Target, an antitoxin SocA-like Panacea domain-containing protein from Campylobacter (possibly a single domain of it): MLTLIHTFQDKDPDKDFPPELVTRLKLLKLLYYVQGYHLAMFKQEVFKEEIQAWKHGPVVKEVYDWVKNKEDKDLNKELLSNKDLNSLNLHDQQLELITDVLKLYNKYSAYGLRDKTHKEEPWLLTYEEGKNNIITKESLTTFFTPLISR

Starting design, a 63-residue minibinder: QSLAGLIVSLFSLMRKIVMITRLIRKLEKLLKGLDEEEEEEEERRAMRRIRRLYRRIFIGDDQ

Predicted structure:
């Protein structure tokens, strides 16, 4: 846990990158928010992969493993070159929600998002030092639904 | 989980990640040049739209 997350935390990467690049750490945190709001709104996941509570916040392990050895510029090139993405089938309401969620959180740096997740119940109630406990869909739904149901 | 199931799951994940990445890049370009007050107003509008969608799905559409 500590060693892998540690490689991301020494500097705020969003301040050093052009605005059009997506950093690895910021992507990991935005996936947590997208999943949480989507579960609250549609009672369905965006992705099937589980989110784990790590020392430095929520992480989709499969995404972390995929990106951990990549430069941010190379990651963006790799993600955007996949031709099969033209078959992605999202309804208009899903796309509308995901877009608005990203607007809510785009201003935060990757480290700002990490610090925010440390104050939220899904991470707080799941995290145990030395373990990679799963933040459940129920925990996400419980936390995010009141934010949007008002 | 079978190996075939794992491969299908990873493809599905990759597609969603790239969609989200494209949306992030589009938003960063769109928001470039907004001052801090304009960006905060856009955030407030986004939350209002999210809450309106919620009401449509769970209150208005269930009638």
């Amino acid at each position: 846990m500590l060693t892998l997350i540690h490689t991301f935390q020494d500097k705020d990467p969003d301040k050093d990158f052009p605005p059009e690049l997506v950093t690895r750490l910021k992507l990991l945190k935005l996936l947590y928010y997208v999943q949480g709001y989507h579960l609250a709104m549609f009672k369905q996941e965006v992705f099937k992969e589980e989110i784990q509570a790590w020392k430095h916040g929520p992480v989709v392990k499969e995404v972390y493993d995929w990106v951990k050895n990549k430069e941010d510029k190379d990651l963006n090139k790799e993600l955007l070159s996949n031709k099969d993405l033209n078959s992605l089938n999202l309804h208009d309401q899903q796309l509308e929600l995901i877009t608005d969620v990203l607007k809510l959180y785009n201003k935060y740096s990757a480290y700002g998002l990490r610090d925010k997740t440390h104050k939220e119940e899904p991470w707080l109630l799941t995290y145990e030092e030395g373990k990679n406990n799963i933040i459940t869909k129920e925990s996400l739904t419980t936390f995010f639904t009141p934010l949007i149901s008002r | 989980q079978s190996l075939a199931g794992l491969i299908v799951s990873l493809f599905s994940l990759m597609r969603k990640i790239v969609m989200i990445t494209r949306l992030i890049r589009k938003l960063e370009k769109l928001l470039k040049g907004l001052d801090e007050e304009e960006e905060e107003e856009e955030e407030r509008r986004a939350m209002r739209r999210i809450r309106r969608l919620y009401r449509r799905i769970f209150i208005g559409d269930d009638q």

The site is mostly helical. The binder's second helix lies along hydrophobic target residues including Leu27, Leu31, Trp66, Leu79 and Leu102. Its third helix covers the target's Met41, Leu97, Leu104 and Ile148 and forms salt bridges with Asp100, Lys103 and Lys107. All structures and effects on binding described here come from a prediction model, and none is measured. Each candidate is built from the working design, the best so far, and compared with it.

The first candidate combines F11W and E43W, and predicted binding is reduced. Binder position 11, which only grazes target Asp84, makes no steady contact as tryptophan. Trp43 packs on target Leu104 and hydrogen bonds to its backbone, but gives up the salt bridge from Glu43 to target Lys107. Losing that charge pair is a plausible cause, although the edits are not separated.

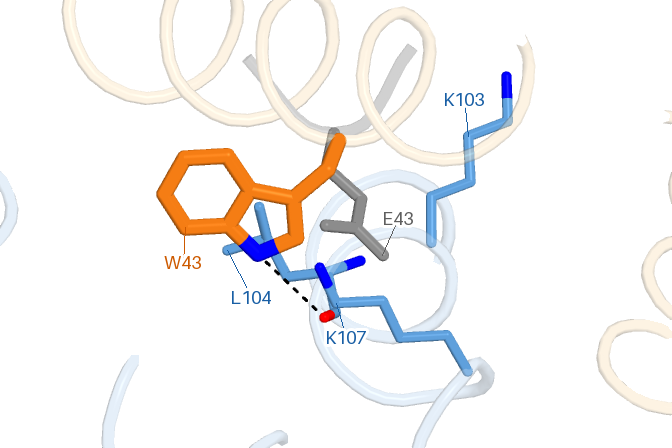
E43W near target Lys103, Leu104 and Lys107, with the old side chain in gray, the new one in orange and target residues in blue. In every panel, a dashed line is a polar contact in that particular model; the text goes by what most predictions agree on, which may be fewer bonds.

With R25M and L27H, predicted binding is essentially unchanged. Binder position 25 moves from target Glu20 and Leu80 to Leu75 and Leu79, suitable partners for methionine. His27 keeps the contact with target Leu102 and exchanges Lys103 for Thr99. The contacts appear to be traded evenly, and neither edit is kept.

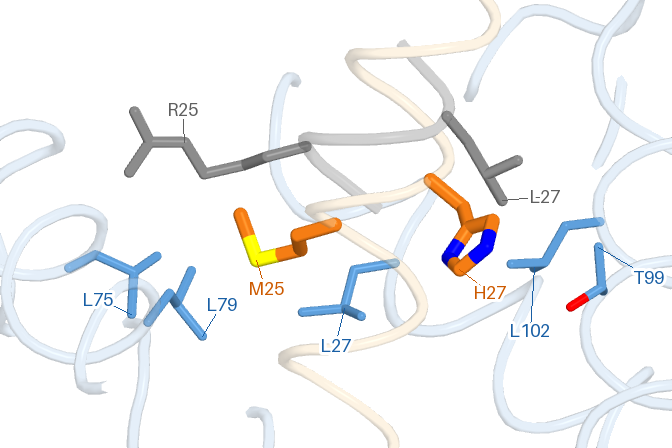
R25M and L27H near target Leu27, Leu75, Leu79, Thr99 and Leu102, with the old binder laid onto the new pose.

The pair I20S and E28G is disfavored by the calculation. Binder Ile20 packs on target Leu102, and Glu28 forms a salt bridge with target Lys26 beside Pro19. Neither replacement holds a steady contact, and the binder adopts a different pose. Smaller side chains, together with glycine's weak helix propensity, may leave the second helix poorly anchored.

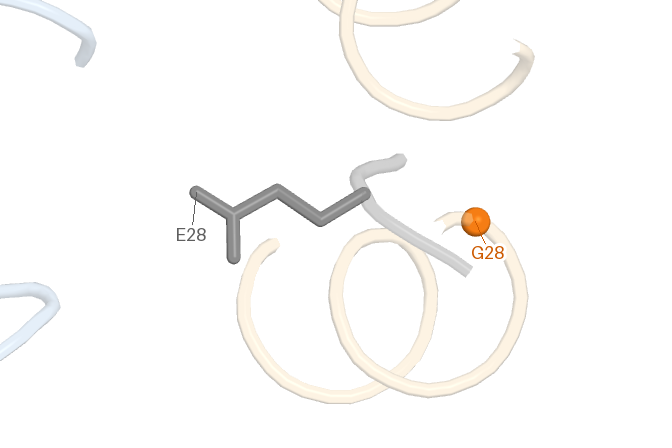
E28G, with the old binder laid onto the new pose and no target residue close enough to draw.

L13F with A46G comes out far behind in the prediction. Binder Phe13 retains the leucine's contacts with target Phe47, Glu49 and Val63 and adds Glu62. Gly46, however, only brushes target Asp100, whereas alanine sits against Asp100, Lys103 and Leu104. Binder Ile50 also loses target Leu104. This suggests a loosened third helix, though a cost from the bulkier Phe13 cannot be excluded.

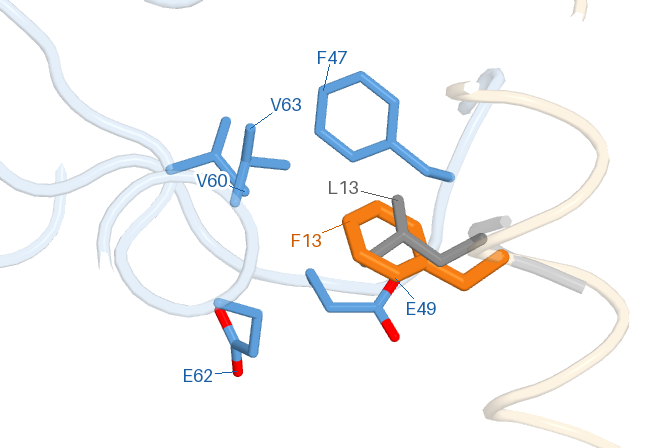
L13F among target Phe47, Glu49, Val60, Glu62 and Val63.

Predicted binding is also reduced by R15Y and E39P. Binder Arg15 lies loosely beside target Asp84, Leu85, Ser87 and Leu88, and Glu39 just reaches target Lys107. Tyr15 packs on target Leu80 and Pro39 on Lys107, but in a different pose. The firmer local contacts do not explain the decline, which might reflect proline disturbing the third helix.

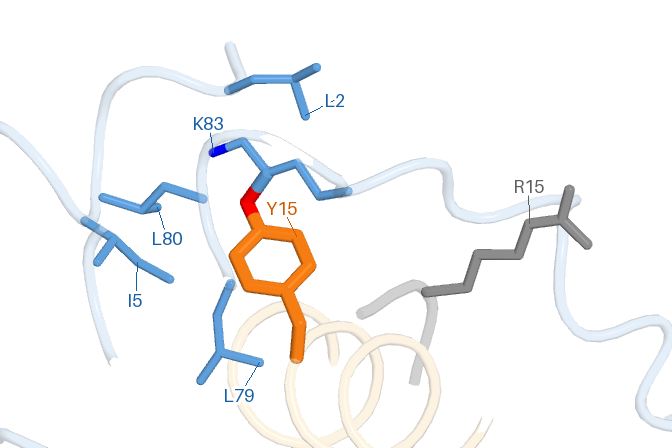
R15Y near target Leu2, Ile5, Leu79, Leu80 and Lys83, with the old binder laid onto the new pose.

The calculation disfavors L31E combined with A46P. Binder position 31 loses its faint contact with target Asn106. Pro46 touches the same target residues as alanine, namely Asp100, Lys103 and Leu104, yet the pose changes. Proline cannot donate a backbone hydrogen bond, so, like glycine, it may suit this helical position poorly.

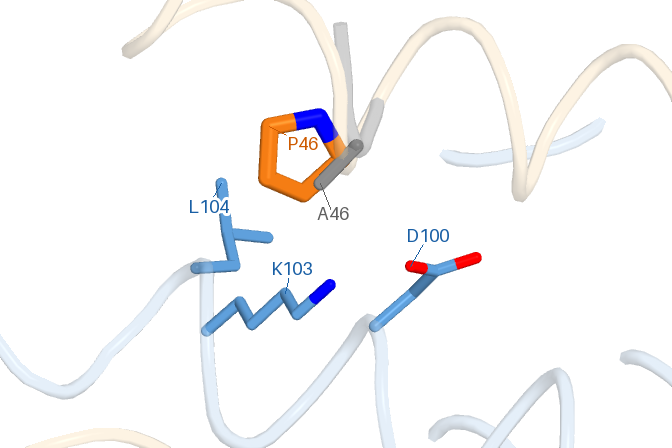
A46P against target Asp100, Lys103 and Leu104.

R15E alone improves predicted binding. The arginine's marginal contacts around target Leu85 disappear, and the glutamate makes no steady ones. Elsewhere, binder Glu39 gains a hydrogen bond to target Asn106 and packs on Lys107, while binder Val18 leaves target Leu79 and Leu85. The benefit seems indirect, perhaps from easing charge repulsion within the arginine-rich binder. This candidate becomes the working design.

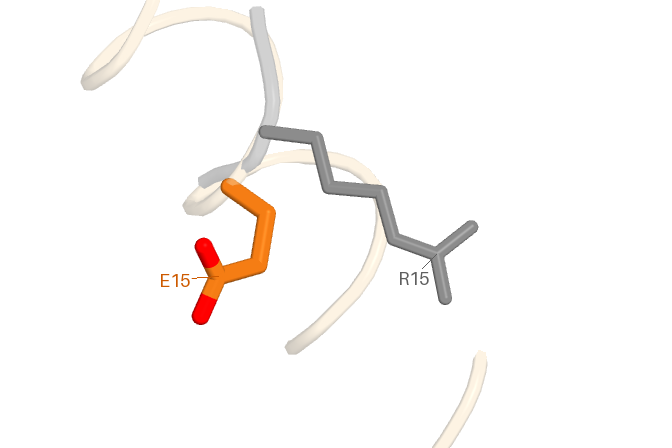
R15E, with the old binder laid onto the new pose and no target residue near enough to show.

I17P and M47Y together sharply reduce predicted binding. In the working design, binder Ile17 rests on target Phe47, Glu49 and Val63, and Met47 on target Leu104. The candidate cannot be placed reliably, so its contacts are unknown. Proline could break the second helix, and tyrosine could crowd the third against the target.

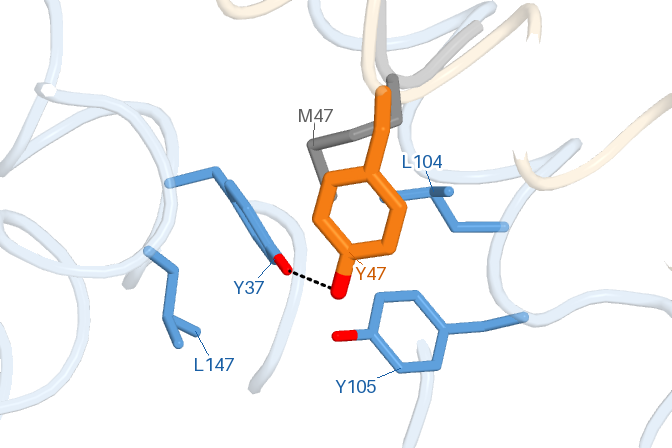
M47Y near target Tyr37, Leu104, Tyr105 and Leu147.

The candidate carrying M14H and E39Q comes out ahead in the prediction. Binder Met14 by now only skims target Glu49 and Glu62, whereas His14 packs on target Trp66 and hydrogen bonds to Glu78, roles that suit a polar aromatic ring. Gln39 gives up the hydrogen bond to target Asn106 and barely reaches Lys107. As the pose shifts, binder Val8, Phe11 and Val18 settle on target Val46, Leu88 and Leu79, respectively. Histidine is the likelier contributor, though it is not tested alone. Both edits are carried forward.

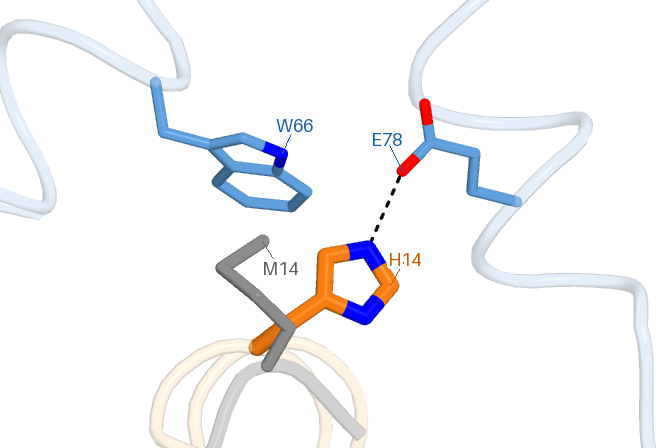
M14H beside target Trp66 and Glu78, with the old binder laid onto the new pose.

K32R leaves predicted binding about the same. Binder Lys32 has no steady partner, and arginine only grazes target Pro19, as expected for a conservative exchange at the edge of the interface. The edit is not retained.

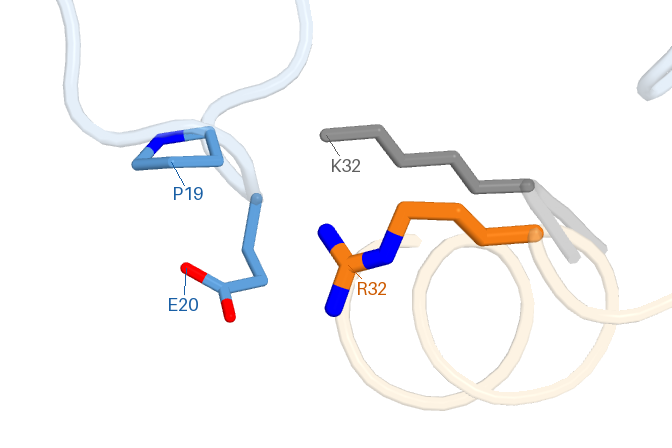
K32R near target Pro19 and Glu20.

R22E with E43I is strongly disfavored by the calculation, and no dependable pose emerges. Binder Arg22 hydrogen bonds to the backbone of target Leu79 and Ser81 and packs on Leu85, while Glu43 pairs with target Lys107. Glutamate cannot donate those hydrogen bonds, and isoleucine cannot form the salt bridge. Either loss could matter, and this is the second unfavorable candidate lacking Glu43.

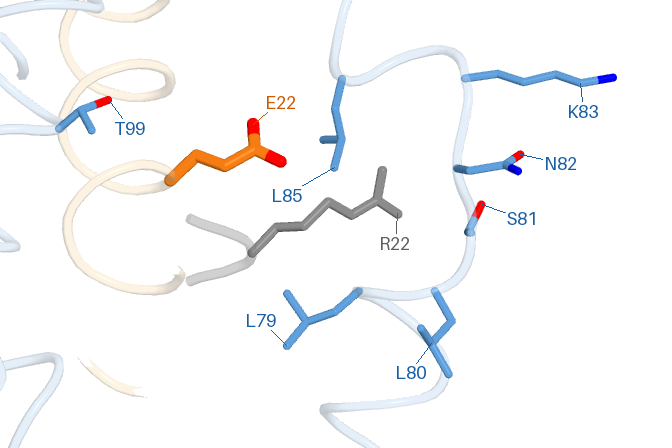
R22E near target Leu79, Leu80, Ser81, Asn82, Lys83, Leu85 and Thr99, with the variant laid onto the earlier design's pose.

V18E and I24L make little difference to predicted binding. Binder Val18 packs on target Leu79 and Leu85, whereas glutamate only brushes Leu75 and Leu80. Leu24 stays on target Leu30 and swaps Leu102 for Thr23. Some neighboring contacts also lapse, including the hydrogen bond from binder Arg22 to target Leu79, so the tolerance is not obvious from the contacts. The working design stands.

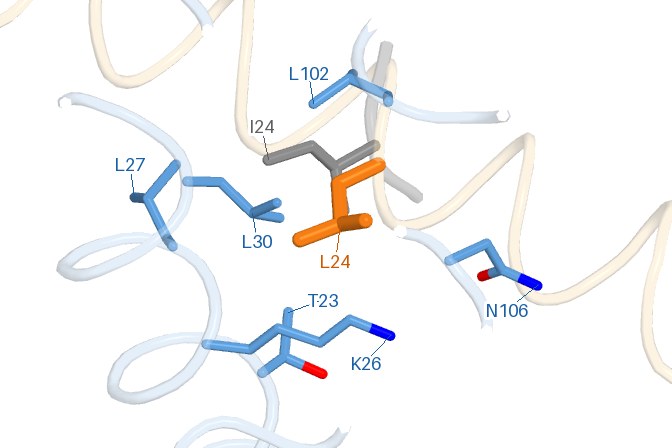
I24L among target Thr23, Lys26, Leu27, Leu30, Leu102 and Asn106.

The calculation neither favors nor disfavors G5F with R51Y. Binder position 5 trades a backbone hydrogen bond to target Gln44 for packing on His91. Tyr51 loses the arginine's hydrogen bond to the backbone of target Leu147 but still lies against Ile148 and Arg150. Aromatic packing may offset the polar losses, and the edits are set aside.

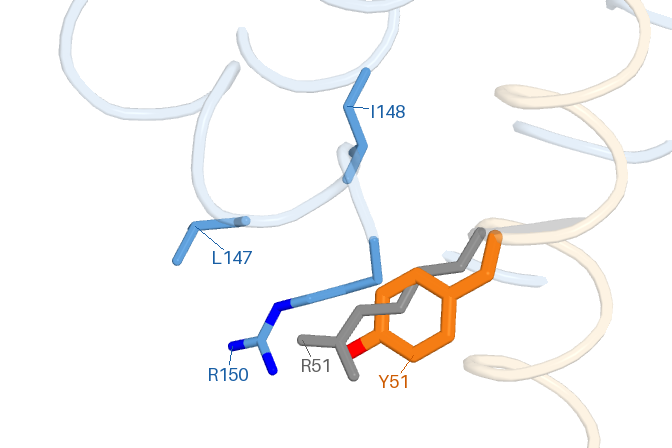
R51Y beside target Leu147, Ile148 and Arg150.

K32R paired with F58Y comes out level in the prediction. Binder position 32 has no steady contact before or after. Tyr58 keeps the phenylalanine's packing on target Met41 and adds a hydrogen bond to its backbone, but loses Lys43. Neither edit is adopted.

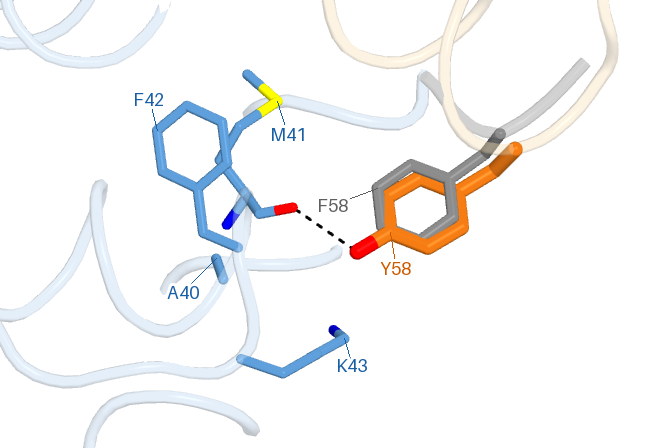
F58Y near target Ala40, Met41, Phe42 and Lys43.

For T21V and E28Q, predicted binding is again unchanged. Binder Val21 keeps the threonine's contact with target Leu79 and adds target Leu27, consistent with a hydrophobic setting. Gln28 loses the salt bridge to target Lys26 and lightly touches Asn106. The effects may cancel, or both may be small, and the pair is dropped.

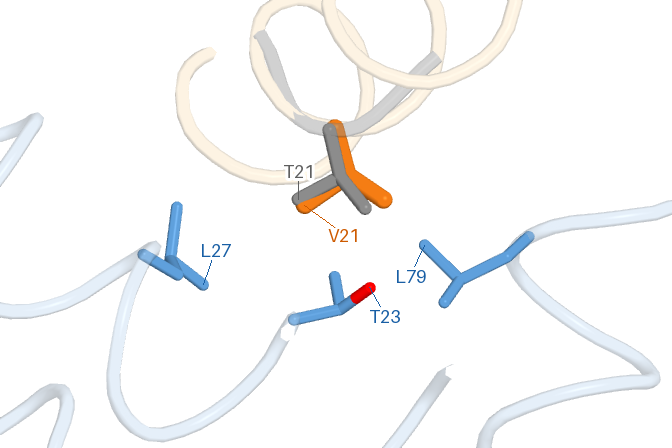
T21V near target Thr23, Leu27 and Leu79.

S9N and K26R have no appreciable effect on predicted binding. Neither binder position has a steady target contact in the working design, and afterward only Asn9 makes a faint one, with target Lys48. Both appear peripheral, and the original residues stay.

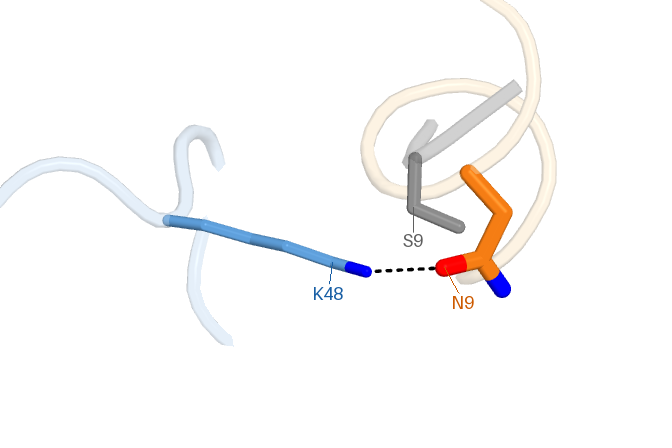
S9N near target Lys48.

L27V with L53R is favored by the calculation. Binder Arg53 preserves the leucine's packing on target Met41 and Gln93 and adds a salt bridge to Glu96, so its long side chain serves both a nonpolar and a charged surface. Val27 remains on target Leu102 and Lys103 and exchanges Thr99 for Asn106. Binder Leu23 moves from target Leu102 to Ile98, Tyr54 gains target Thr145, and Glu28 loses its salt bridge to target Lys26. The new charge pair is a plausible source of the gain, but it is not isolated. Both edits enter the working design.

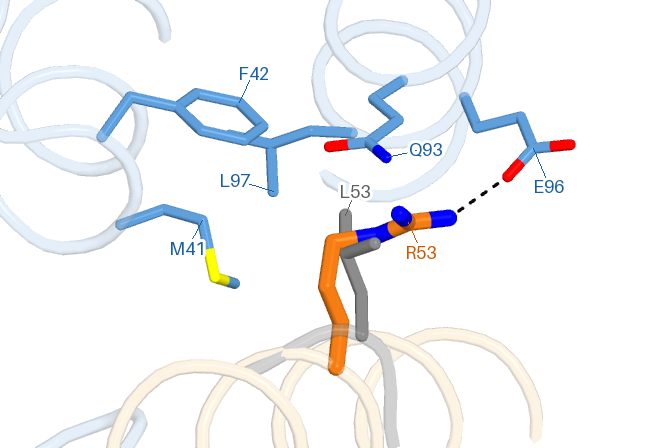
L53R among target Met41, Phe42, Gln93, Glu96 and Leu97.

F58Y, now on its own, leaves predicted binding unchanged. Binder Tyr58 packs on target Met41 and Lys43, as phenylalanine does, and hydrogen bonds to the Met41 backbone. That bond may only repay the cost of taking the hydroxyl out of water. Phenylalanine is retained.

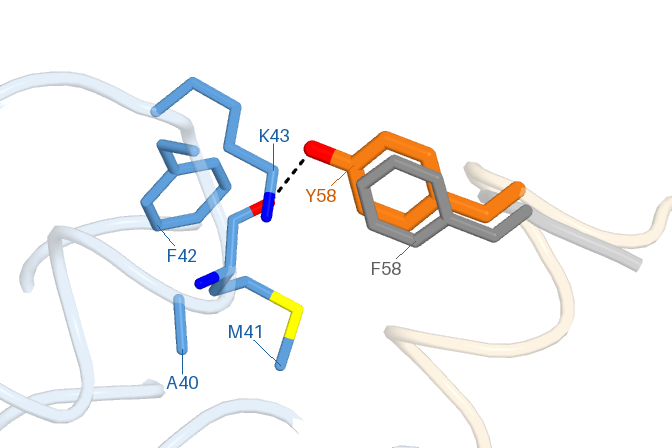
F58Y beside target Ala40, Met41, Phe42 and Lys43.

With I7P, the prediction is about the same. Binder Ile7 packs on target Leu90, while proline only brushes Gln94. The first helix seems to contribute little here, which may explain why proline is tolerated. The edit is not kept.

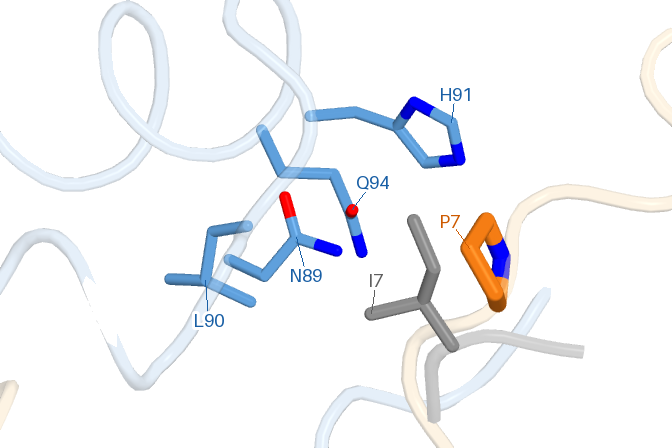
I7P near target Asn89, Leu90, His91 and Gln94.

The best design overall carries M14H, R15E, L27V, E39Q and L53R. Its predicted binding is much improved over the start, and its interface is modelled with confidence.

Final design: QSLAGLIVSLFSLHEKIVMITRLIRKVEKLLKGLDEEEQEEEERRAMRRIRRRYRRIFIGDDQ

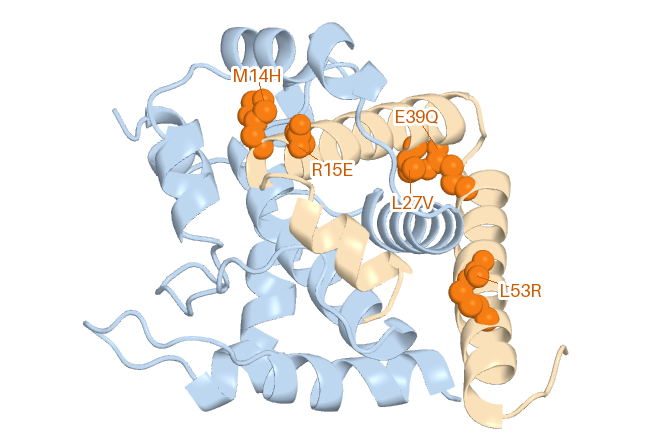
The final complex, with the target in pale blue, the binder in pale orange and the side chains that differ from the start as orange spheres.

The predictions favor a binder with two intact helices on this site. On the second helix, hydrophobic Leu13, Ile17, Met19, Ile20 and Ile24 cover a target surface that includes Phe47, Val63, Leu88, Leu31 and Leu102. The favored designs place histidine at binder position 14 beside target Trp66 and Glu78, glutamate at 15, arginine at 22 beside target Leu80 and Leu85, and valine at 27 against target Leu102.

On the third helix, they keep alanine at 46 and nonpolar or aromatic side chains at 47, 50, 54, 57 and 58 over target Leu104, Ile148 and Met41. Complementary charges border this patch, with binder Glu42 and Glu43 meeting target Lys103 and Lys107, and binder Arg49 and Arg53 meeting target Asp100 and Glu96.

Candidates fare worse in the calculation when they put proline or glycine into these two helices, shrink Ile20, reverse the charge at 22 or remove it at 43, although each of these observations comes from paired edits. Conservative exchanges at binder positions 9, 26 and 32, or an added hydroxyl at 58, bring no predicted gain.